Editing a nanobody against a DUF2283 protein

How does a binder settle onto a surface that is partly greasy and partly charged? That was the problem posed by this site on a DUF2283 domain-containing protein from Methanobacteriales. Its strands and neighbouring loops mixed aromatic and aliphatic side chains with lysines and carboxylates. Covering nonpolar surface generally pays, but covering a charge costs energy unless something replaces the water around it.

The target, possibly a single domain of the full protein: MILQFDEMENILIVTVIPIALRGGYVTMPVKADFEVDYKYDSKVDALFVHVKKDYEYDTSIELDNDIILDFDKKGVPVALELLNASRILKSPKYSLNVIRNIKMSIEVDEKSINLHLQMGVIIHNKNQTQSMDTFTSNDMGIPSIETELASA

The starting nanobody, 123 residues long: QVQLVESGGGLVQAGGSLRLSCAASGRTSSINAMAWFRQAPGKEREFVAAVYKDGSTDYADSVKGRFTISRDNAKNTVFLQMNSLKPEDTAVYYCAAAKRYPSPKLLSLADYWGQGTQVTVSS

Computed backbone of the complex, before any changes:
Amino acid sequence: MILQFDEMENILIVTVIPIALRGGYVTMPVKADFEVDYKYDSKVDALFVHVKKDYEYDTSIELDNDIILDFDKKGVPVALELLNASRILKSPKYSLNVIRNIKMSIEVDEKSINLHLQMGVIIHNKNQTQSMDTFTSNDMGIPSIETELASA
Amino acid sequence: QVQLVESGGGLVQAGGSLRLSCAASGRTSSINAMAWFRQAPGKEREFVAAVYKDGSTDYADSVKGRFTISRDNAKNTVFLQMNSLKPEDTAVYYCAAAKRYPSPKLLSLADYWGQGTQVTVSS
């Protein structure tokens, strides 16, 4: 992380500078354990958000109807699958072709697996933040973990 | 990268059988699923069958009981045994391979696709 004075720059450049850190681990607006990317197929209304790194898929857990969280062999969440994504996110299909600022917070404890999802879309030429919270029981005994996933 | 090559297509009479093959080459160790899709003239590409790295399979309702997908891990080859063929099974059949997509609907977002093999079922 580059050291920087913030007070004056916060007024002038705060809108700016996610920036110079493209290839780096650090992004200005969001700190995350892993960076994600996404794919959307409007014909079947399927959205797939996944970590950019290669991973060895192990298992999936359905958090709710059409909401599926994928884990690697170490119990780390690595992808989110949304079937009927426009309905789940309450967003028109066209807005899901240009998603921005994805943030996923996943909390696994002994009793439950919890997901908080946020993402930016444009609807009627206005920026909108869509969010979703869901959970299920940790019946499979996935080891406790807190994971933050975000797009650049 | 991964290359997929389909073979085994052809002309067959209704009630007949065909076996399609899809050979994968390249960096195949990262593939978690392989699938068959088909596209009839004037229609959208549709899911047919998938086999996953753990050996589990999925089928479209229209082919259950008639088609069987299998995988030869040693040869990185996937097969589609198609029995009791009907004229409506006529299509170009495509092999697909995915690194990250366990659900059948998500296999339309597969990372790698073959060029397709024609299957024609005459009545």

Every structure and binding effect here, however plausible, was computed and not measured. Residues are numbered sequentially along each chain, with no antibody numbering scheme.

At the start, the binder made most of its contacts through its CDR3 loop, where all the edits fell. Outside that loop, N32 in CDR1 rested against the target's Y57, and framework residue E44 lay against the target's K43. Each design was compared with the best one up to that point, which I will call the parent.

Design 1. With S changed to H at position 108, the predicted verdict for binding was impairment. The binder's serine had made a hydrogen bond to the target's D41, whereas the histidine design could not be placed on the target with confidence. Histidine can form hydrogen bonds too, but its ring probably could not do so from the space that suited a small hydroxyl. Serine stayed.

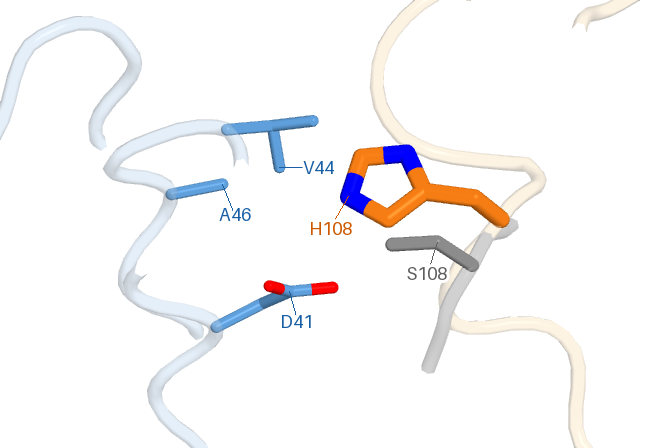
S to H at position 108 is shown near the target's D41, V44 and A46, with the old side chain in gray, the new one in orange and the target's residues in blue. Each close-up shows one of several predicted models, with close polar atoms joined by dashes; a bond that most other predictions lack is treated as absent in the text.

Design 2. For L to H at position 109, the computed change in binding was a decrease. The leucine had lain against the target's K39 and D41, and with histidine no reliable arrangement of the complex emerged. Those charged neighbours might seem to invite a polar partner, but side chains have carbon stems as well as charged tips. The leucine's nonpolar shape may have fitted along those stems, and it was retained.

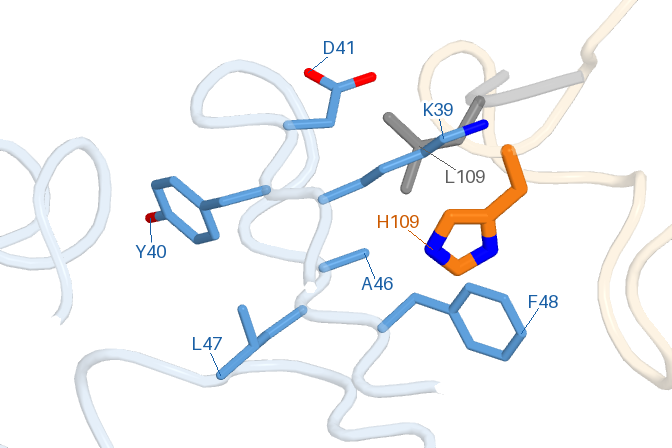
L to H at position 109 is shown with the variant laid onto the earlier design's pose, among target residues including K39, Y40, D41 and A46.

Design 3. Now, when it came to D to R at position 111, predicted binding got worse. The aspartate had formed a salt bridge with the target's K39, and the arginine left the binder's placement uncertain. Reversing the charge took away the lysine's partner and offered another positive group instead, a likely reason for the setback. The edit was dropped.

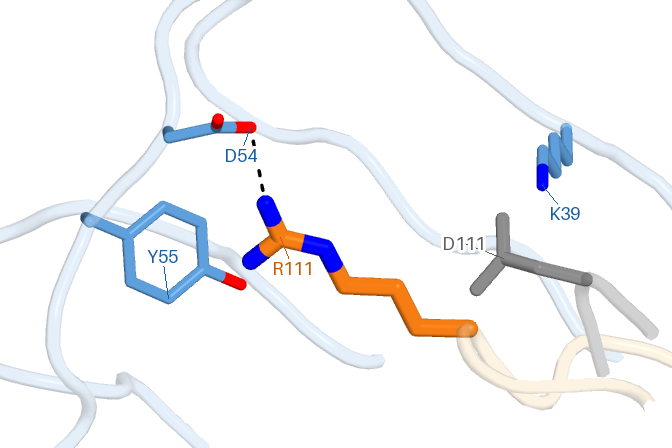
D to R at position 111 is shown with the target's K39, D54 and Y55.

Design 4. After L to N at position 106, the expected affinity was lower. The leucine had nestled against the target's E81 and L83, both on strands, while the asparagine design had no dependable bound structure. Asparagine is similar in shape, but its amide needs hydrogen bonds and probably made a poor substitute for hydrocarbon beside L83. The starting design remained the parent.

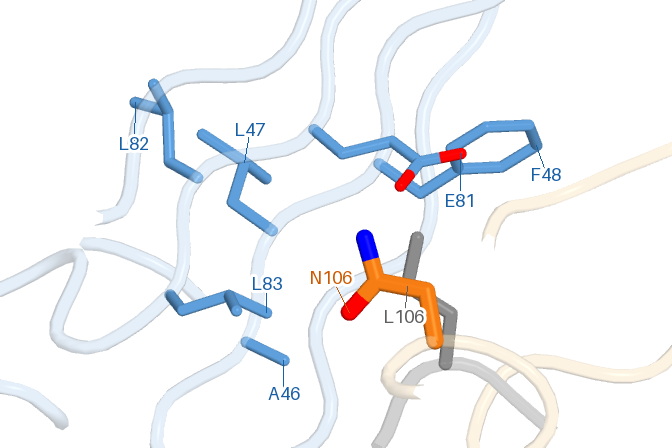
L to N at position 106 is shown with target residues including A46, F48, E81 and L83.

Design 5. When R to Y at position 100 was introduced, the modelled verdict was a large improvement. The arginine had touched the target's F48, but it had also held a positive charge near the target's K39. Tyrosine kept the F48 contact, added contacts with the target's H50 and Y55, and hydrogen-bonded to H50.

Elsewhere, the binder's E44 gained a salt bridge with the target's K43, and the binder's S103 gained a backbone hydrogen bond to the target's E81. Relief of charge repulsion and a better match to aromatic neighbours plausibly both helped, though this edit could not separate them. This design became the parent.

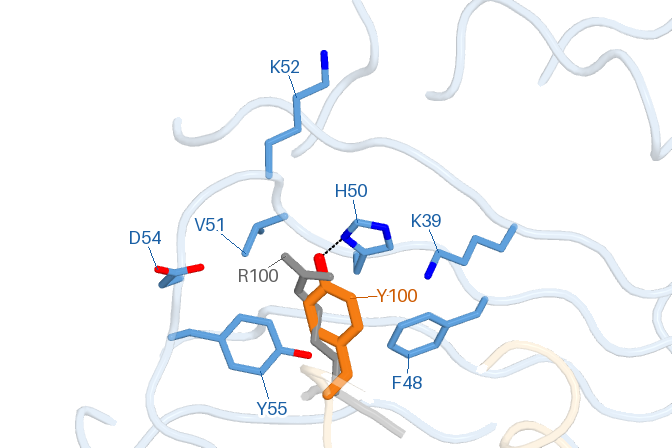
R to Y at position 100 is shown with target residues including K39, F48, H50 and Y55.

Design 6. The prediction for L to F at position 106 was a decrease in binding. In the new parent, this leucine touched the target's A46, F48, E81 and L83. Phenylalanine kept all of these and reached L47 and L82 as well, so touching more of the target was no guarantee of a gain. The contacts alone did not explain the result, although a rigid ring may have fitted less comfortably. Leucine stayed.

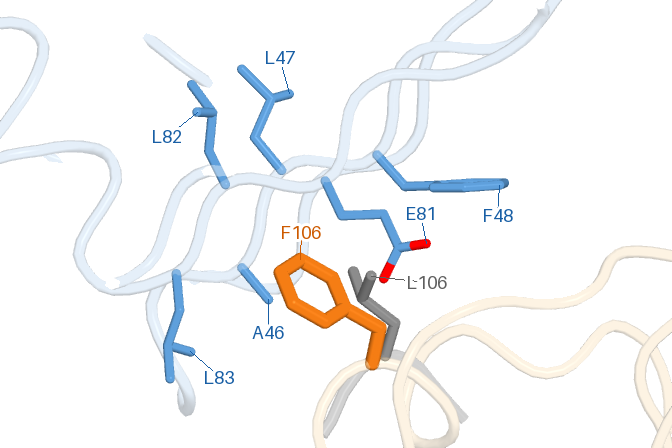
F replaces L at position 106, shown with the target's A46, L47, F48, E81, L82 and L83.

Design 7. As for S to H at position 103, modelled binding stayed about where it was. The serine had hydrogen-bonded to the target's E81 through both backbone and side chain. Histidine kept the backbone bond, gave up the other, and leaned on the target's I68 and L83. The binder's Y100 also lost its hydrogen bond to the target's H50. New packing may have offset the polar losses, and the parent was unchanged.

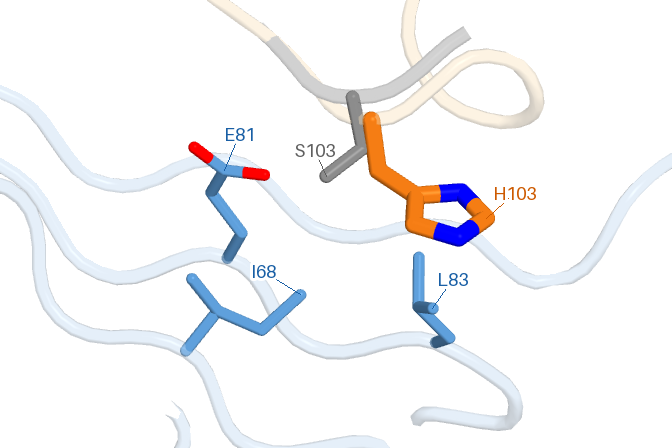
S to H at position 103 is shown with the target's I68, E81 and L83.

Design 8. After L to I at position 109, the predicted affinity was far lower. The parent's leucine packed against the target's K39, Y40 and D41, with a backbone hydrogen bond to K39. The isoleucine design found no convincing position on the target. These side chains are isomers, so nonpolar character alone seemed insufficient. Isoleucine branches closer to the backbone, which may have disturbed both the packing and that hydrogen bond. It was not kept.

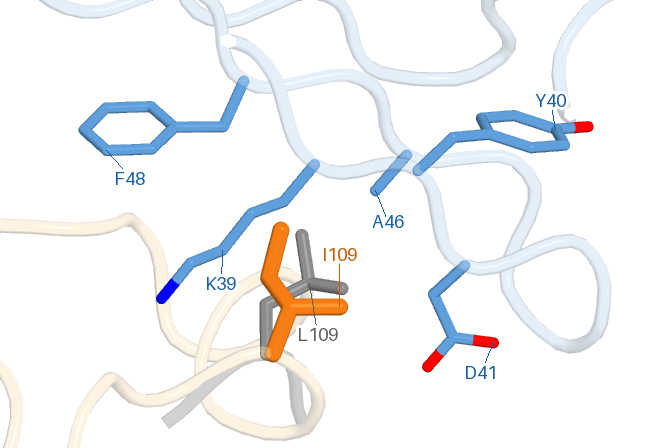
L to I at position 109 is shown with the target's K39, Y40, D41, A46 and F48.

Design 9. With D to F at position 111, the computed verdict was severe impairment. Phenylalanine could not replace the salt bridge to the target's K39, and how the binder would sit became unclear. A neutral ring had now failed as well as a positive side chain, suggesting that the negative charge itself mattered. Aspartate stayed.

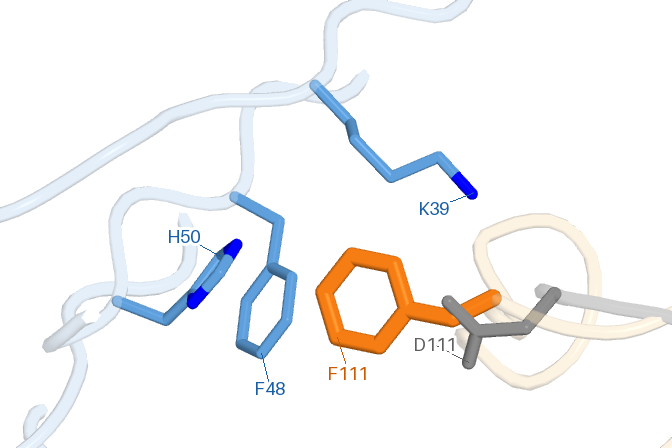
D to F at position 111 is shown with the target's K39, F48 and H50.

Design 10. For L to Y at position 106, the predicted change was a steep drop in binding. In place of leucine's contacts with the target's A46, F48, E81 and L83, there was no trustworthy model of the interface. Tyrosine combined bulk with a polar group, each of which had already fared poorly here. The spot appeared to prefer a moderately sized aliphatic side chain, and the parent stood.

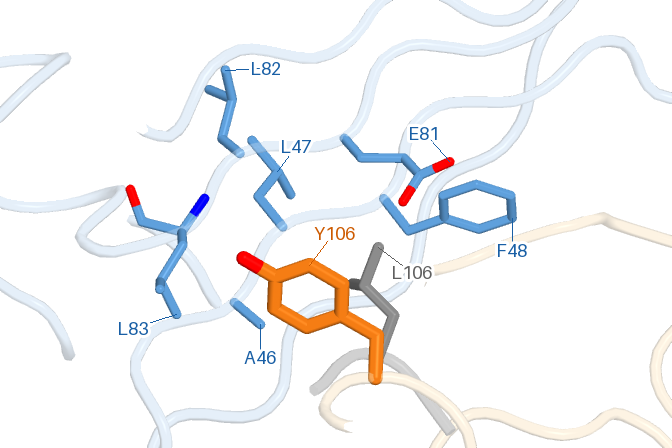
L to Y at position 106 is shown with target residues including A46, F48, E81 and L83.

Design 11. When it came to S to Q at position 103, expected binding was essentially unchanged. Like histidine, glutamine gave up the side-chain hydrogen bond to the target's E81, kept the backbone one and touched the target's I68. This suggested that the serine hydroxyl was replaceable. With nothing gained, serine was carried forward.

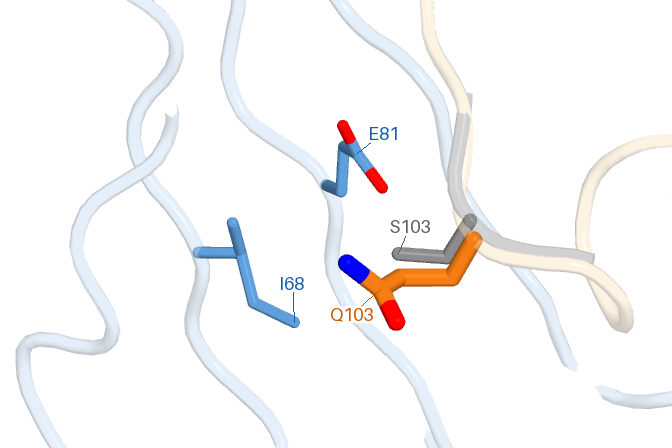
S to Q at position 103 is shown with the target's I68 and E81.

Design 12. After P to L at position 102, the modelled affinity was much higher. The proline had only grazed the target's E81, whereas leucine packed against the target's F48. Around it, the binder's L109 gained contact with the target's A46, the binder's L106 lost contact with F48, and the binder's Y100 lost its hydrogen bond to the target's H50.

Leucine probably covered the F48 ring more effectively, and removing proline's backbone constraint may also have let the loop settle. Evidently the hydrogen bond to H50 was dispensable. This design became the parent, carrying both Y100 and L102.

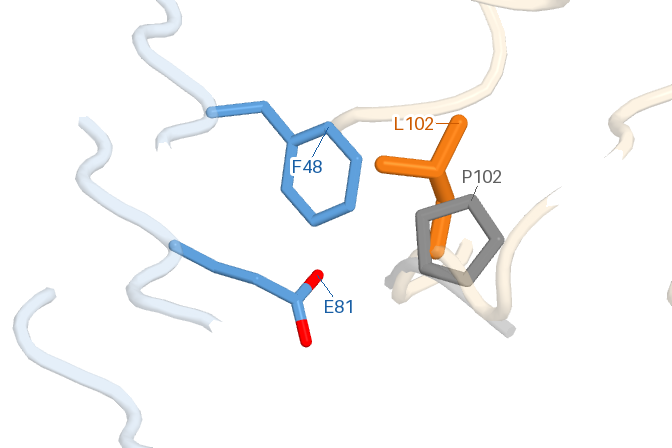
P to L at position 102 is shown with the target's F48 and E81.

Design 13. Once A to N at position 98 was introduced, the predicted verdict was impairment. Neither residue made a persistent contact with the target, but next door the binder's K99 lost its salt bridge to the target's D54. The larger side chain may have disturbed the base of CDR3, though the contacts did not establish a cause. Alanine stayed.

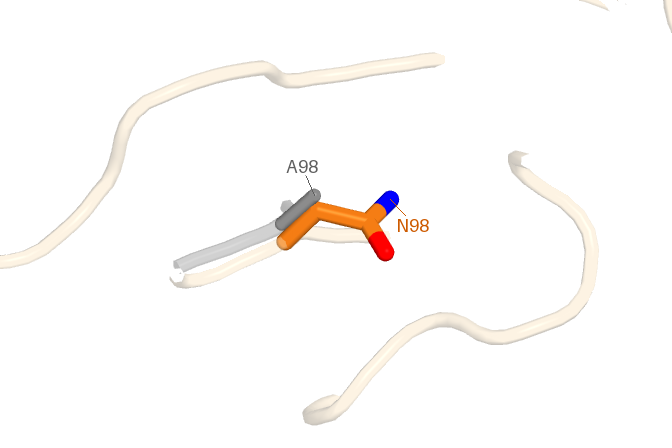
A to N at position 98 is shown with no target residue close enough to be drawn.

Design 14. For Y to V at position 101, the computed change in binding was essentially nil. Valine rested on the target's Y57 as tyrosine had, so a ring seemed unnecessary. Meanwhile the binder's K99 lost its salt bridge to the target's D54, and the binder's L109 lost its backbone hydrogen bond to the target's K39. Those losses were tolerated, which cautions against blaming that salt bridge alone for the previous result. The parent kept its tyrosine.

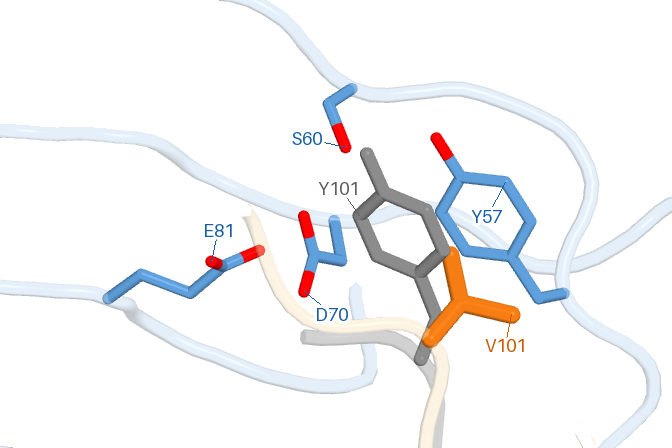
Y to V at position 101 is shown with the target's Y57, S60, D70 and E81.

Design 15. Now, with L to Y at position 109, predicted binding got far worse. The leucine had fitted against the target's K39, Y40, D41 and A46 while its backbone bonded to K39. With tyrosine, the binder's location could no longer be assigned with any assurance. Taken with histidine and isoleucine, this pointed to a close requirement for leucine's shape. The edit was discarded.

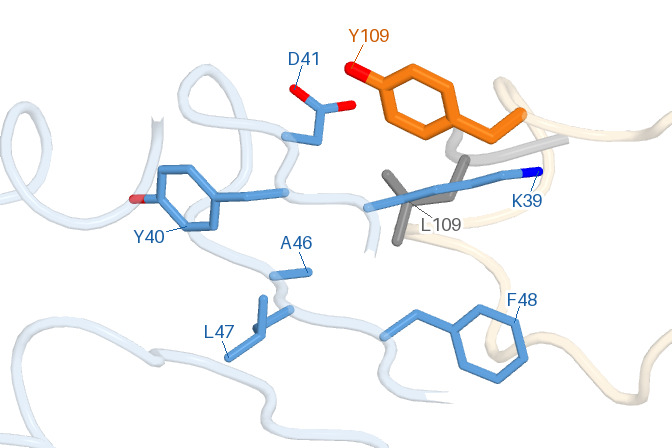
L to Y at position 109 is shown with target residues including K39, Y40, D41 and A46.

The best design overall was design 12, which combined R to Y at position 100 with P to L at position 102. It was predicted to bind far better than the start, and its interface was modelled with confidence.

Its sequence: QVQLVESGGGLVQAGGSLRLSCAASGRTSSINAMAWFRQAPGKEREFVAAVYKDGSTDYADSVKGRFTISRDNAKNTVFLQMNSLKPEDTAVYYCAAAKYYLSPKLLSLADYWGQGTQVTVSS

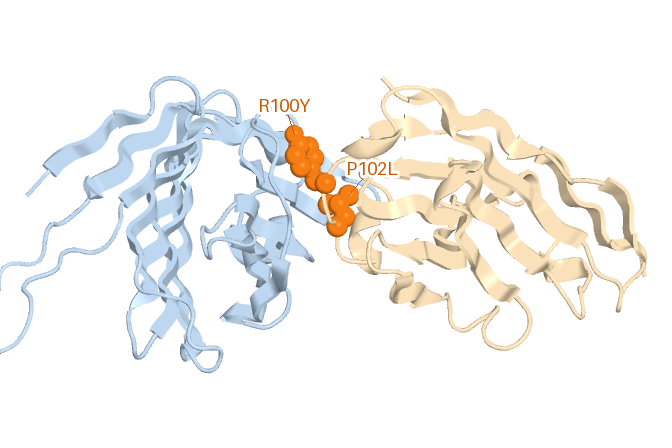
The whole final complex is shown with the target in pale blue, the binder in pale orange and the side chains that differ from the start as orange spheres.

So what did this target want? The predictions favored nonpolar cover for its F48, supplied by an uncharged aromatic at binder position 100, which also reached H50 and Y55, and a leucine at 102. They favored leucine at 106, against the target's A46, E81 and L83, and leucine at 109, along the target's K39 to D41. For polar partners, they favored a small hydroxyl at 108 for the target's D41 and a negative charge at 111 for its K39. Binder positions 101 and 103 were more forgiving, with every variant still touching the target's Y57 or making the backbone bond to its E81, respectively.

The predictions argued against positive charge near the target's K39, rings or polar groups in place of the binder's L106 and L109, branching near the backbone at 109, and extra bulk at 98 or 108.